A leucine on one helix of the target sits in the middle of this site, with side chains from the nanobody's CDR loops gathered around it. The target is a replicative helicase inhibitor G39P N-terminal domain-containing protein from Gammaproteobacteria, and the binder is a VHH of 117 residues. Every structure and every change in binding described here is computed, not measured.

Target sequence: MKTPDYYRQKAADSIPTEDHVTAINQMFTEFQLAYHNQFHKAFSDDQKIIMAKQLWAKTLSDLSPDRIISATRRAIKESEYLPTLHTIRKFSEPVLEEMGLPDAYNAYLEACRAATPKIEQRWTHPAIYLAGSASDWFFLANSIETRAFPVFKRNYAILCERVMRGESLELPIHKAIPETINHSLSNEERKDRLHALRQELDI

Starting nanobody: QWQLVESGGGLVQAGGSLRLSCTASGFTFSPDIMGWYRQTAGNEREWVAFISSFGVTLYADSVKGRFTISRDNAKNTVYLQMNSLKPEDTAVYYCAALDDNFNVDSWGQGTPVTVSS

A model of the two together, with the target as the first chain:
């Protein structure tokens, strides 16, 4: 059974299952096939292979077997060199697209193009609306892209990080101040942006 | 190459405890794996325990439950707590710094451990 839930296991002392061991064995087989001479040089005897598999299995025990295999294949695609354990951990991080989060610029365009009232629109992800709200809808509507996008991008990045940690974002019904709008000083941030804009316009 | 400085060896009675330590220097970043090997007279070095920079540990079957390896990455120091020592644990213990593939980059000088009955 496949469970693509990258937040399912975070305990460092998880014990590998048979499916997990199979995924580790397949990873090493794919390394051998993809890297040939590098693999044989790195793992010149069976004891090193056994110890490495044990270490890697324990280190990656928080990942599902499917996640291990997908990280392996991404690493092979992106690297001419035999991946290290750190490289596999890097490629095992959730991809924003898997969470329904577009890149920052496309999210910015969606936010700017959305009709009013903004809250009633069909958002690709709630993070886009929340980033727009945190950036001040008036500021976004009345500033040039070179001024507005960096602000939106920063707010959006914060919200994306929270989603990647497993937090569920919802559109506000009561205009509550979410923790990511915890630039909590959204009003203060709005004031700062307006002040900065006036100063840079050489007025 | 890492420079490894070991301490904590000595003479102990069976059932006793010792704590070995090893500090790695020479670079600003931590070794991927640090650990311990041991060697008895006339034999090749054998691995005892390893710990990765992620805190993941491996133990040889002969020491599981009796030895605990730990690591302070900020000090590049590894510790081996050896409890319930047996005469067969008598050996020269070597600290090692390793890469992710268990290739040894550096060895310590060795610290003798003698367990008397």

Residues are numbered sequentially along each chain, not by an antibody scheme. The central leucine is target L55, and binder I33, S52, V56, L58 and F102 all rest on it at the start. Binder W47 and F50 cover target M51, while CDR3 reaches target A42, F43, K48 and L85. Each mutant is made from, and compared with, the parent sequence, meaning the best design so far. All mutations are in the binder.

I33→T/F50→W/V56→L is strongly disfavored by the calculation. In the parent sequence, I33 lies against target L55, F50 against M51, and V56 against L55, K58 and T59. The mutant cannot be placed reliably, so its contacts are unknown. Resizing several side chains along one helix may spoil their joint fit.

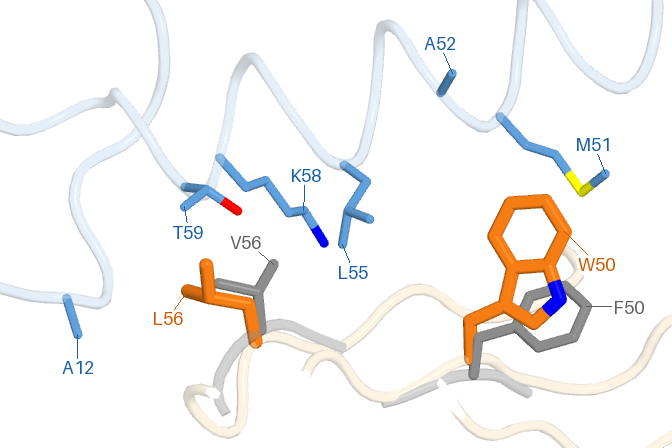
V56→L and F50→W laid onto the parent's pose near target M51, L55, K58 and T59, with old side chains gray, new ones orange and target residues blue. These views use one predicted model apiece and draw its polar contacts as dashes; the description keeps to bonds found in a majority of the models.

The calculation also heavily disfavors F54→N/F102→W. Binder F54 normally covers target T59, L85, H86 and R89, and F102 sits on target M51, A52 and L55. No dependable pose emerges. The indole may be too bulky for that helical surface, but its effect cannot be separated from the change at 54.

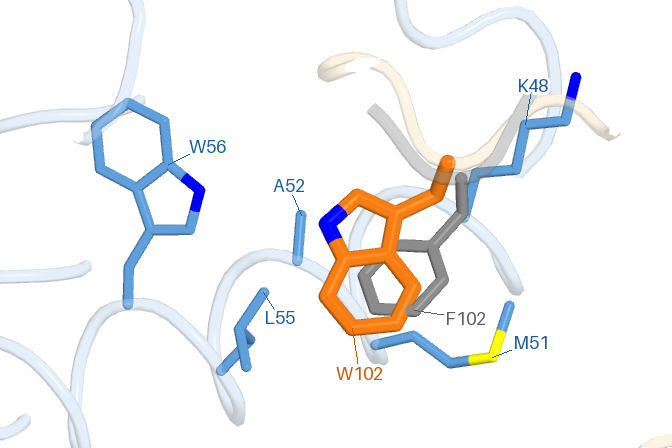
F102→W laid onto the parent's pose, beside target M51, A52, L55 and W56.

T57→M/D100→P/F102→N is disfavored by a wide margin. In the parent sequence, the T57 backbone hydrogen-bonds to target K58, and D100 to the backbone of target L85. The mutant's placement is uncertain. Proline removes the carboxylate and constrains CDR3, while asparagine offers an amide to a nonpolar patch, and either could be costly.

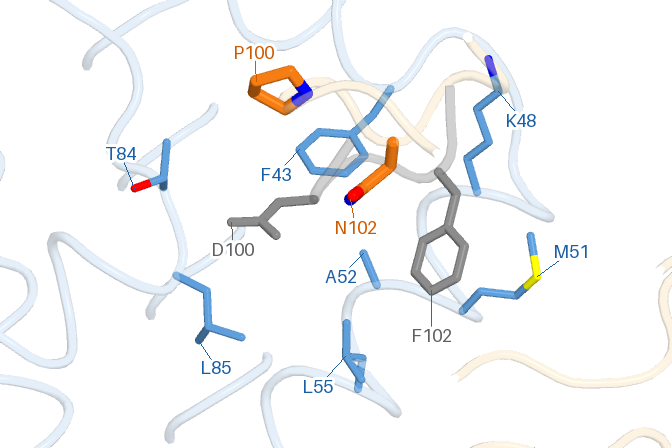
F102→N and D100→P superposed on the parent's pose, with target M51, L55, T84 and L85.

With F54→Y/D100→S/F102→N, the result is again strongly disfavored, and the new contacts are unresolved. Serine may fall short of the target L85 backbone, and the ring that covered target M51 and L55 is gone. F102→N recurs from the previous mutant, which makes it a suspect without isolating it.

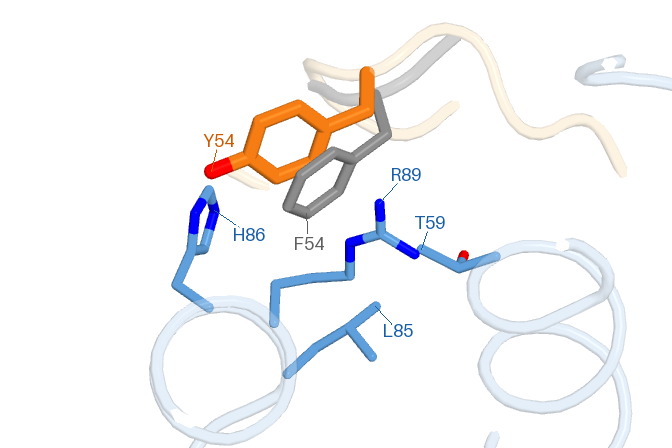
F54→Y set onto the parent's pose among target T59, L85, H86 and R89.

F54→T/D100→M/N101→L is disfavored by the calculation. Leucine could in principle keep the contact that N101 makes with target A42 and F43, but methionine is a poor substitute for aspartate as a hydrogen-bond partner for target L85. The modelled complex is too uncertain to confirm either idea.

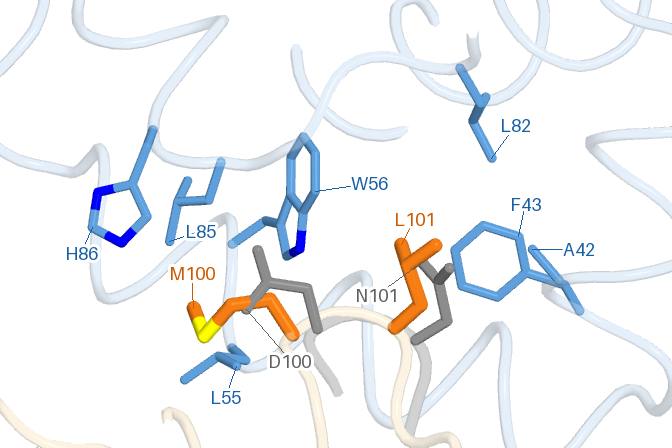
N101→L and D100→M with target A42, F43, L82 and L85.

The calculation disfavors F50→L/F102→Y/N103→D. Both parent phenylalanines touch target M51, and N103 hydrogen-bonds to target K48. Aspartate might be expected to pair with that lysine, but there is no trustworthy pose to show it, and altered packing around M51 may outweigh any such gain.

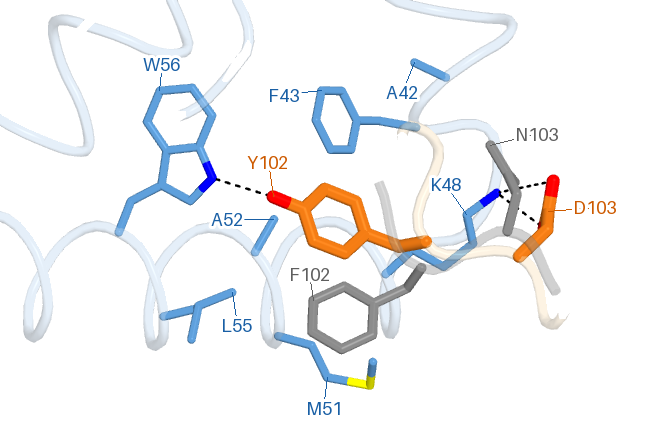
F102→Y and N103→D near target K48, M51, A52 and L55.

D32→H/F102→L/N103→Y comes out sharply disfavored. Parent D32 only grazes target H86, whereas F102 and N103 engage the helix running from target K48 to L55. Leucine keeps position 102 nonpolar, so a bulky tyrosine in place of K48's partner is one plausible cause, though the mutant has no settled position in which to check.

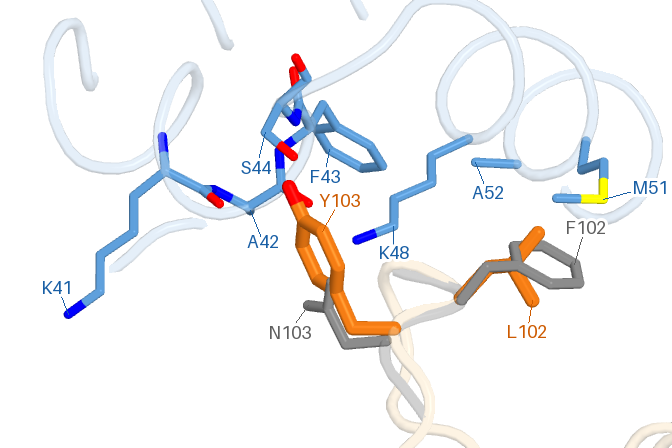
F102→L and N103→Y laid onto the parent's pose, with target A42, F43, K48 and M51.

V56→Q/F102→V is disfavored as well. Both original side chains rest on target L55, and where their replacements go is unclear. Glutamine may be too long for the space beside target K58 and T59, or valine too short to reach M51 and A52.

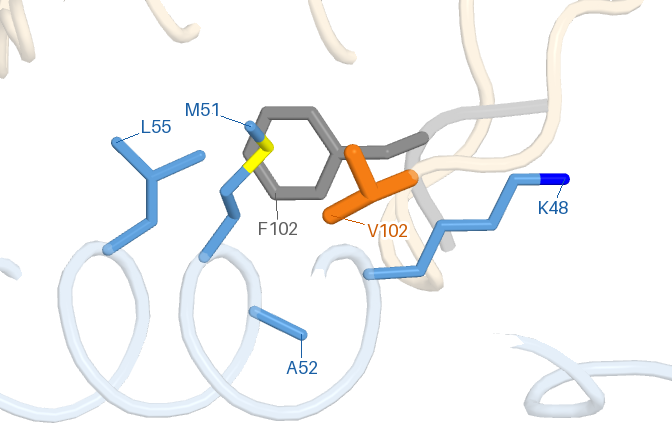
F102→V beside target K48, M51, A52 and L55.

D100→E/N101→Y is favored by the calculation and becomes the parent sequence. E100 keeps the hydrogen bond to the target L85 backbone, packs against that residue and adds a hydrogen bond to H86. Y101 retains target A42 and F43, extends to L82 and hydrogen-bonds to the backbone of L82 and P83. Tyrosine seems well suited here, with a ring for the nonpolar side chains and a hydroxyl for the exposed loop backbone, although the two mutations share the credit.

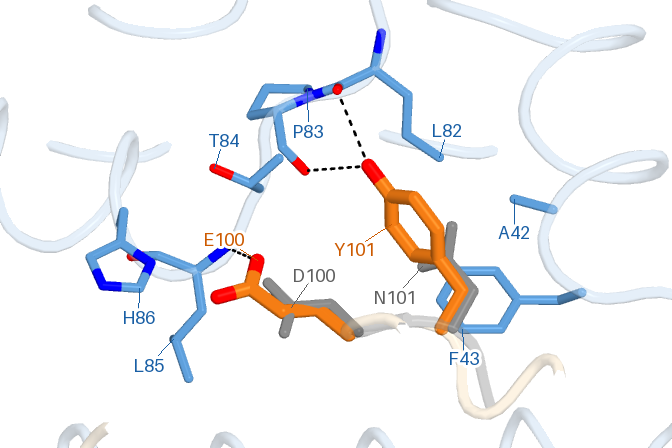
N101→Y and D100→E with target A42, F43 and the stretch from L82 to H86.

Against this new parent, F50→W/S52→D/F54→Y is strongly disfavored. Parent F50 lies on target M51 and S52 on L55, and F54 now also touches target Y7 and shares a backbone hydrogen bond with R8. The mutant cannot be positioned with confidence. A carboxylate against L55, or an indole crowding M51, could account for the drop.

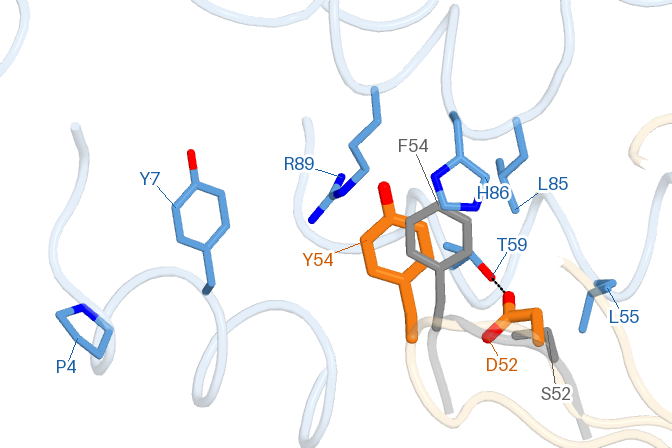
F54→Y and S52→D near target Y7, L55, T59 and H86.

The calculation heavily disfavors F50→A/S52→R/T57→S. Alanine strips away the ring that covers target M51, and arginine puts a long, charged side chain where serine meets target L55. T57 holds target K58 through its backbone, so that swap is probably the mildest, but no reliable structure is available to tell.

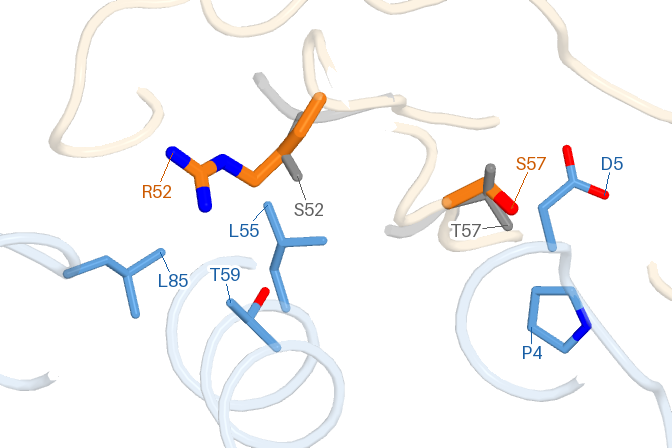
S52→R and T57→S with target P4, D5, L55 and T59.

Y101→R/F102→Y is disfavored by a large margin. Y101 bridges target A42 and F43 to L82 and P83, and F102 lies along target K48, M51, A52 and L55. The replacements' contacts are undetermined. Flexible arginine is unlikely to reproduce the tyrosine's fit, and a hydroxyl at 102 may lack a partner.

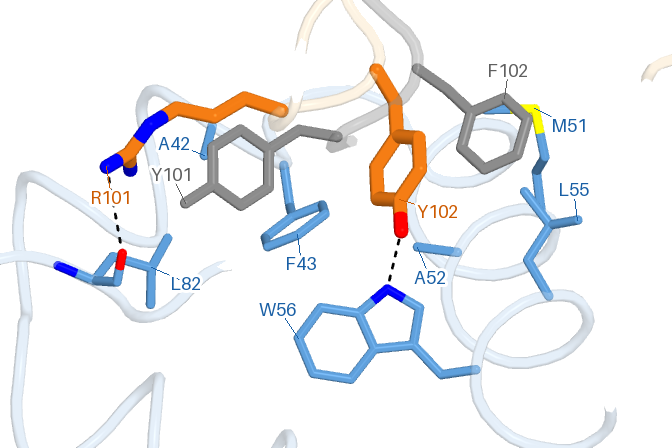
F102→Y and Y101→R among target F43, M51, L55, W56 and L82.

For S52→L/G55→W/E100→V, the outcome is strongly disfavored, with no convincing pose. Valine cannot make the side-chain hydrogen bonds that E100 offers target L85 and H86. The other mutations add bulk where binder S52 meets target L55 and binder G55 brushes target R8, which may distort CDR2.

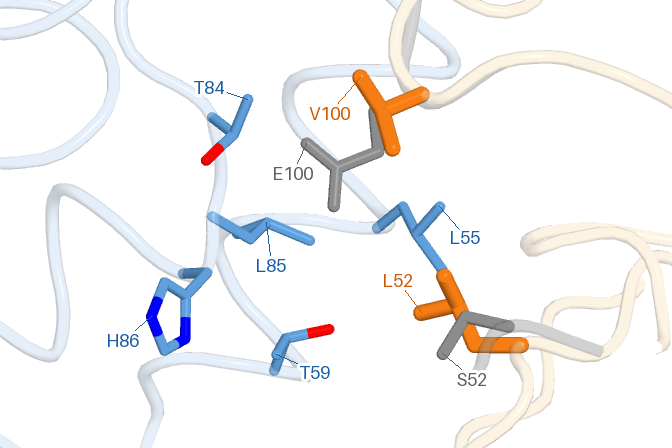
E100→V and S52→L with target L55, T59, L85 and H86.

T57→P/L58→F is disfavored by the calculation. Proline has no backbone NH, and the hydrogen bond from position 57 to target K58 gives way to a glancing contact. F58 lies on target Q54 and L55 just as leucine does. Farther away, binder E100 loses its hydrogen bond to target H86 and F102 its contact with target K48, suggesting that a change in CDR2 can shift how CDR3 sits.

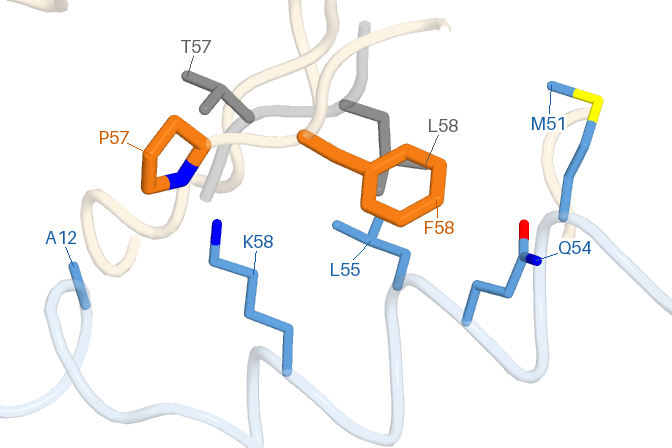
L58→F and T57→P beside target Q54, L55 and K58.

The calculation favors V56→T/E100→D/F102→I, and all three mutations carry forward. T56 keeps valine's contacts with target L55, K58 and T59 and adds a hydrogen bond to T59. D100 packs against target T84 and L85 and hydrogen-bonds to the backbone of L85 and H86, to the H86 side chain and, through its own backbone, to target W56. I102 keeps target M51 and A52 but gives up K48 and L55, while binder Y101 gains packing on target P83. Aspartate does more at 100 than it did at the start, perhaps because its changed neighbors let CDR3 settle closer.

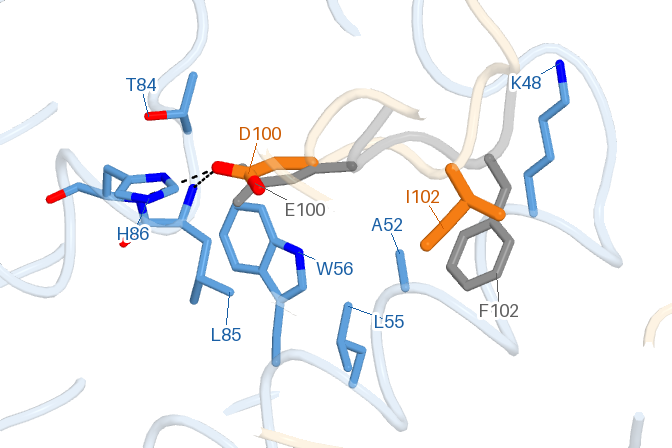
E100→D and F102→I with target A52, W56, T84, L85 and H86.

S52→Y/F54→L/Y101→D is sharply disfavored relative to the updated parent sequence. There, S52 just skims target T59, F54 covers T59, L85, H86 and R89, and Y101 nestles among target A42, F43, W56, L82, P83 and T84. The mutant's pose is unreliable, but a short, charged aspartate seems a poor filling for the tyrosine's pocket. Extra bulk at 52 may contribute.

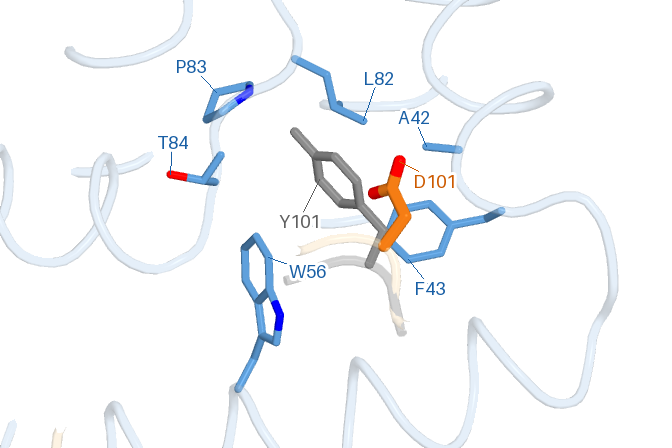
Y101→D laid onto the parent's pose among target A42, F43, W56, L82 and P83.

D32→E/S52→T/F54→S is favored by the calculation and takes over as the parent sequence. Position 32 moves from target H86 to L85, T52 packs against target L55, and binder I102 picks up target K48. There are losses too: S54 keeps only a faint touch on target T59, binder T56 loses its contact with L55 and its hydrogen bond to T59, and D100 no longer packs against L85. Threonine's added methyl may help at 52, but the contacts do not fully explain the gain.

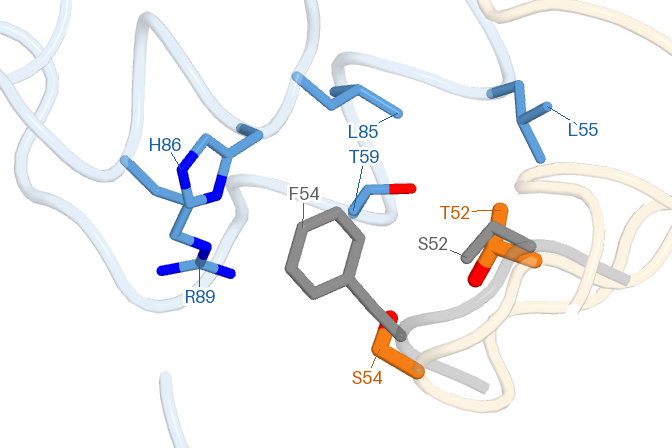
F54→S and S52→T near target L55, T59, L85, H86 and R89.

I102→E/N103→Y is strongly disfavored. Parent I102 rests on target K48 and A52, and N103 lies against K48 while hydrogen-bonding to it and to the backbone of target A42. No credible pose results, despite the chance of a glutamate–lysine pair. The site may need nonpolar packing at 102, a compact amide at 103, or both.

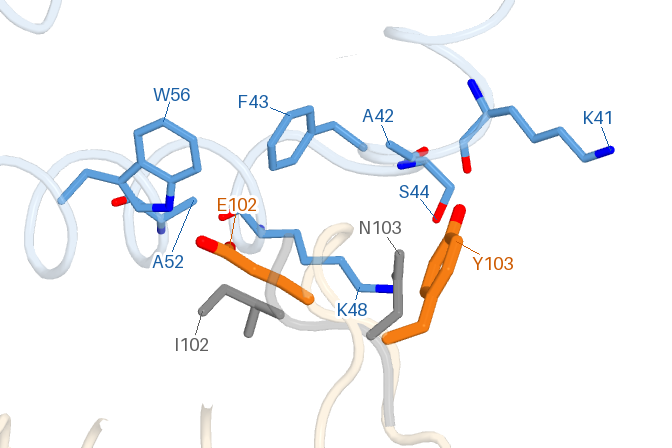
I102→E and N103→Y superposed on the parent's pose, with target A42, F43, K48 and A52.

The best design overall is the parent sequence left by D32→E/S52→T/F54→S. It differs from the start by D32→E/S52→T/F54→S/V56→T/N101→Y/F102→I, with position 100 back at aspartate. The calculation strongly favors it over the starting nanobody, and its interface is predicted with confidence.

Final nanobody: QWQLVESGGGLVQAGGSLRLSCTASGFTFSPEIMGWYRQTAGNEREWVAFITSSGTTLYADSVKGRFTISRDNAKNTVYLQMNSLKPEDTAVYYCAALDDYINVDSWGQGTPVTVSS

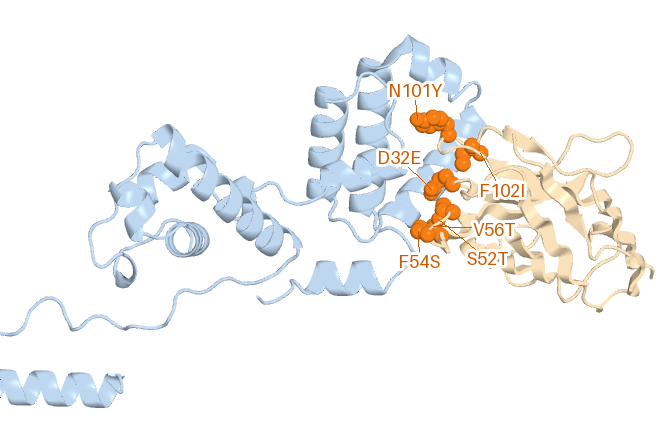
The whole final complex, with the target pale blue, the binder pale orange and the side chains that differ from the start as orange spheres.

Against this target, the predictions favor a CDR3 that combines nonpolar packing with hydrogen bonds to the target's backbone. That means an acidic residue at binder position 100 for the backbone of target L85, and tyrosine at 101 to lie among target A42, F43 and W56 while bonding to L82 and P83. Isoleucine at 102 suits target K48 and A52, and asparagine at 103 links target K48 to A42. Nonpolar character at 102 is no guarantee, since the mutants carrying leucine, valine or tryptophan there are disfavored.

Along the helix, the predictions favor binder W47 and F50 over target M51, and binder I33, T52 and L58 around target L55. They also favor a small branched residue at 56 beside target K58 and T59, and a backbone at 57 that can hydrogen-bond to K58. Binder E32 adds a contact with target L85, and position 54 can do without its ring, at least alongside E32 and T52.

The changes to avoid are inferred from combinations, since no mutation is tested alone. The predictions run against mutants that replace F50 or N103, put large or charged residues at 52 or proline at 57, remove the acid at 100, or bring charge to 101 or polar side chains to 102.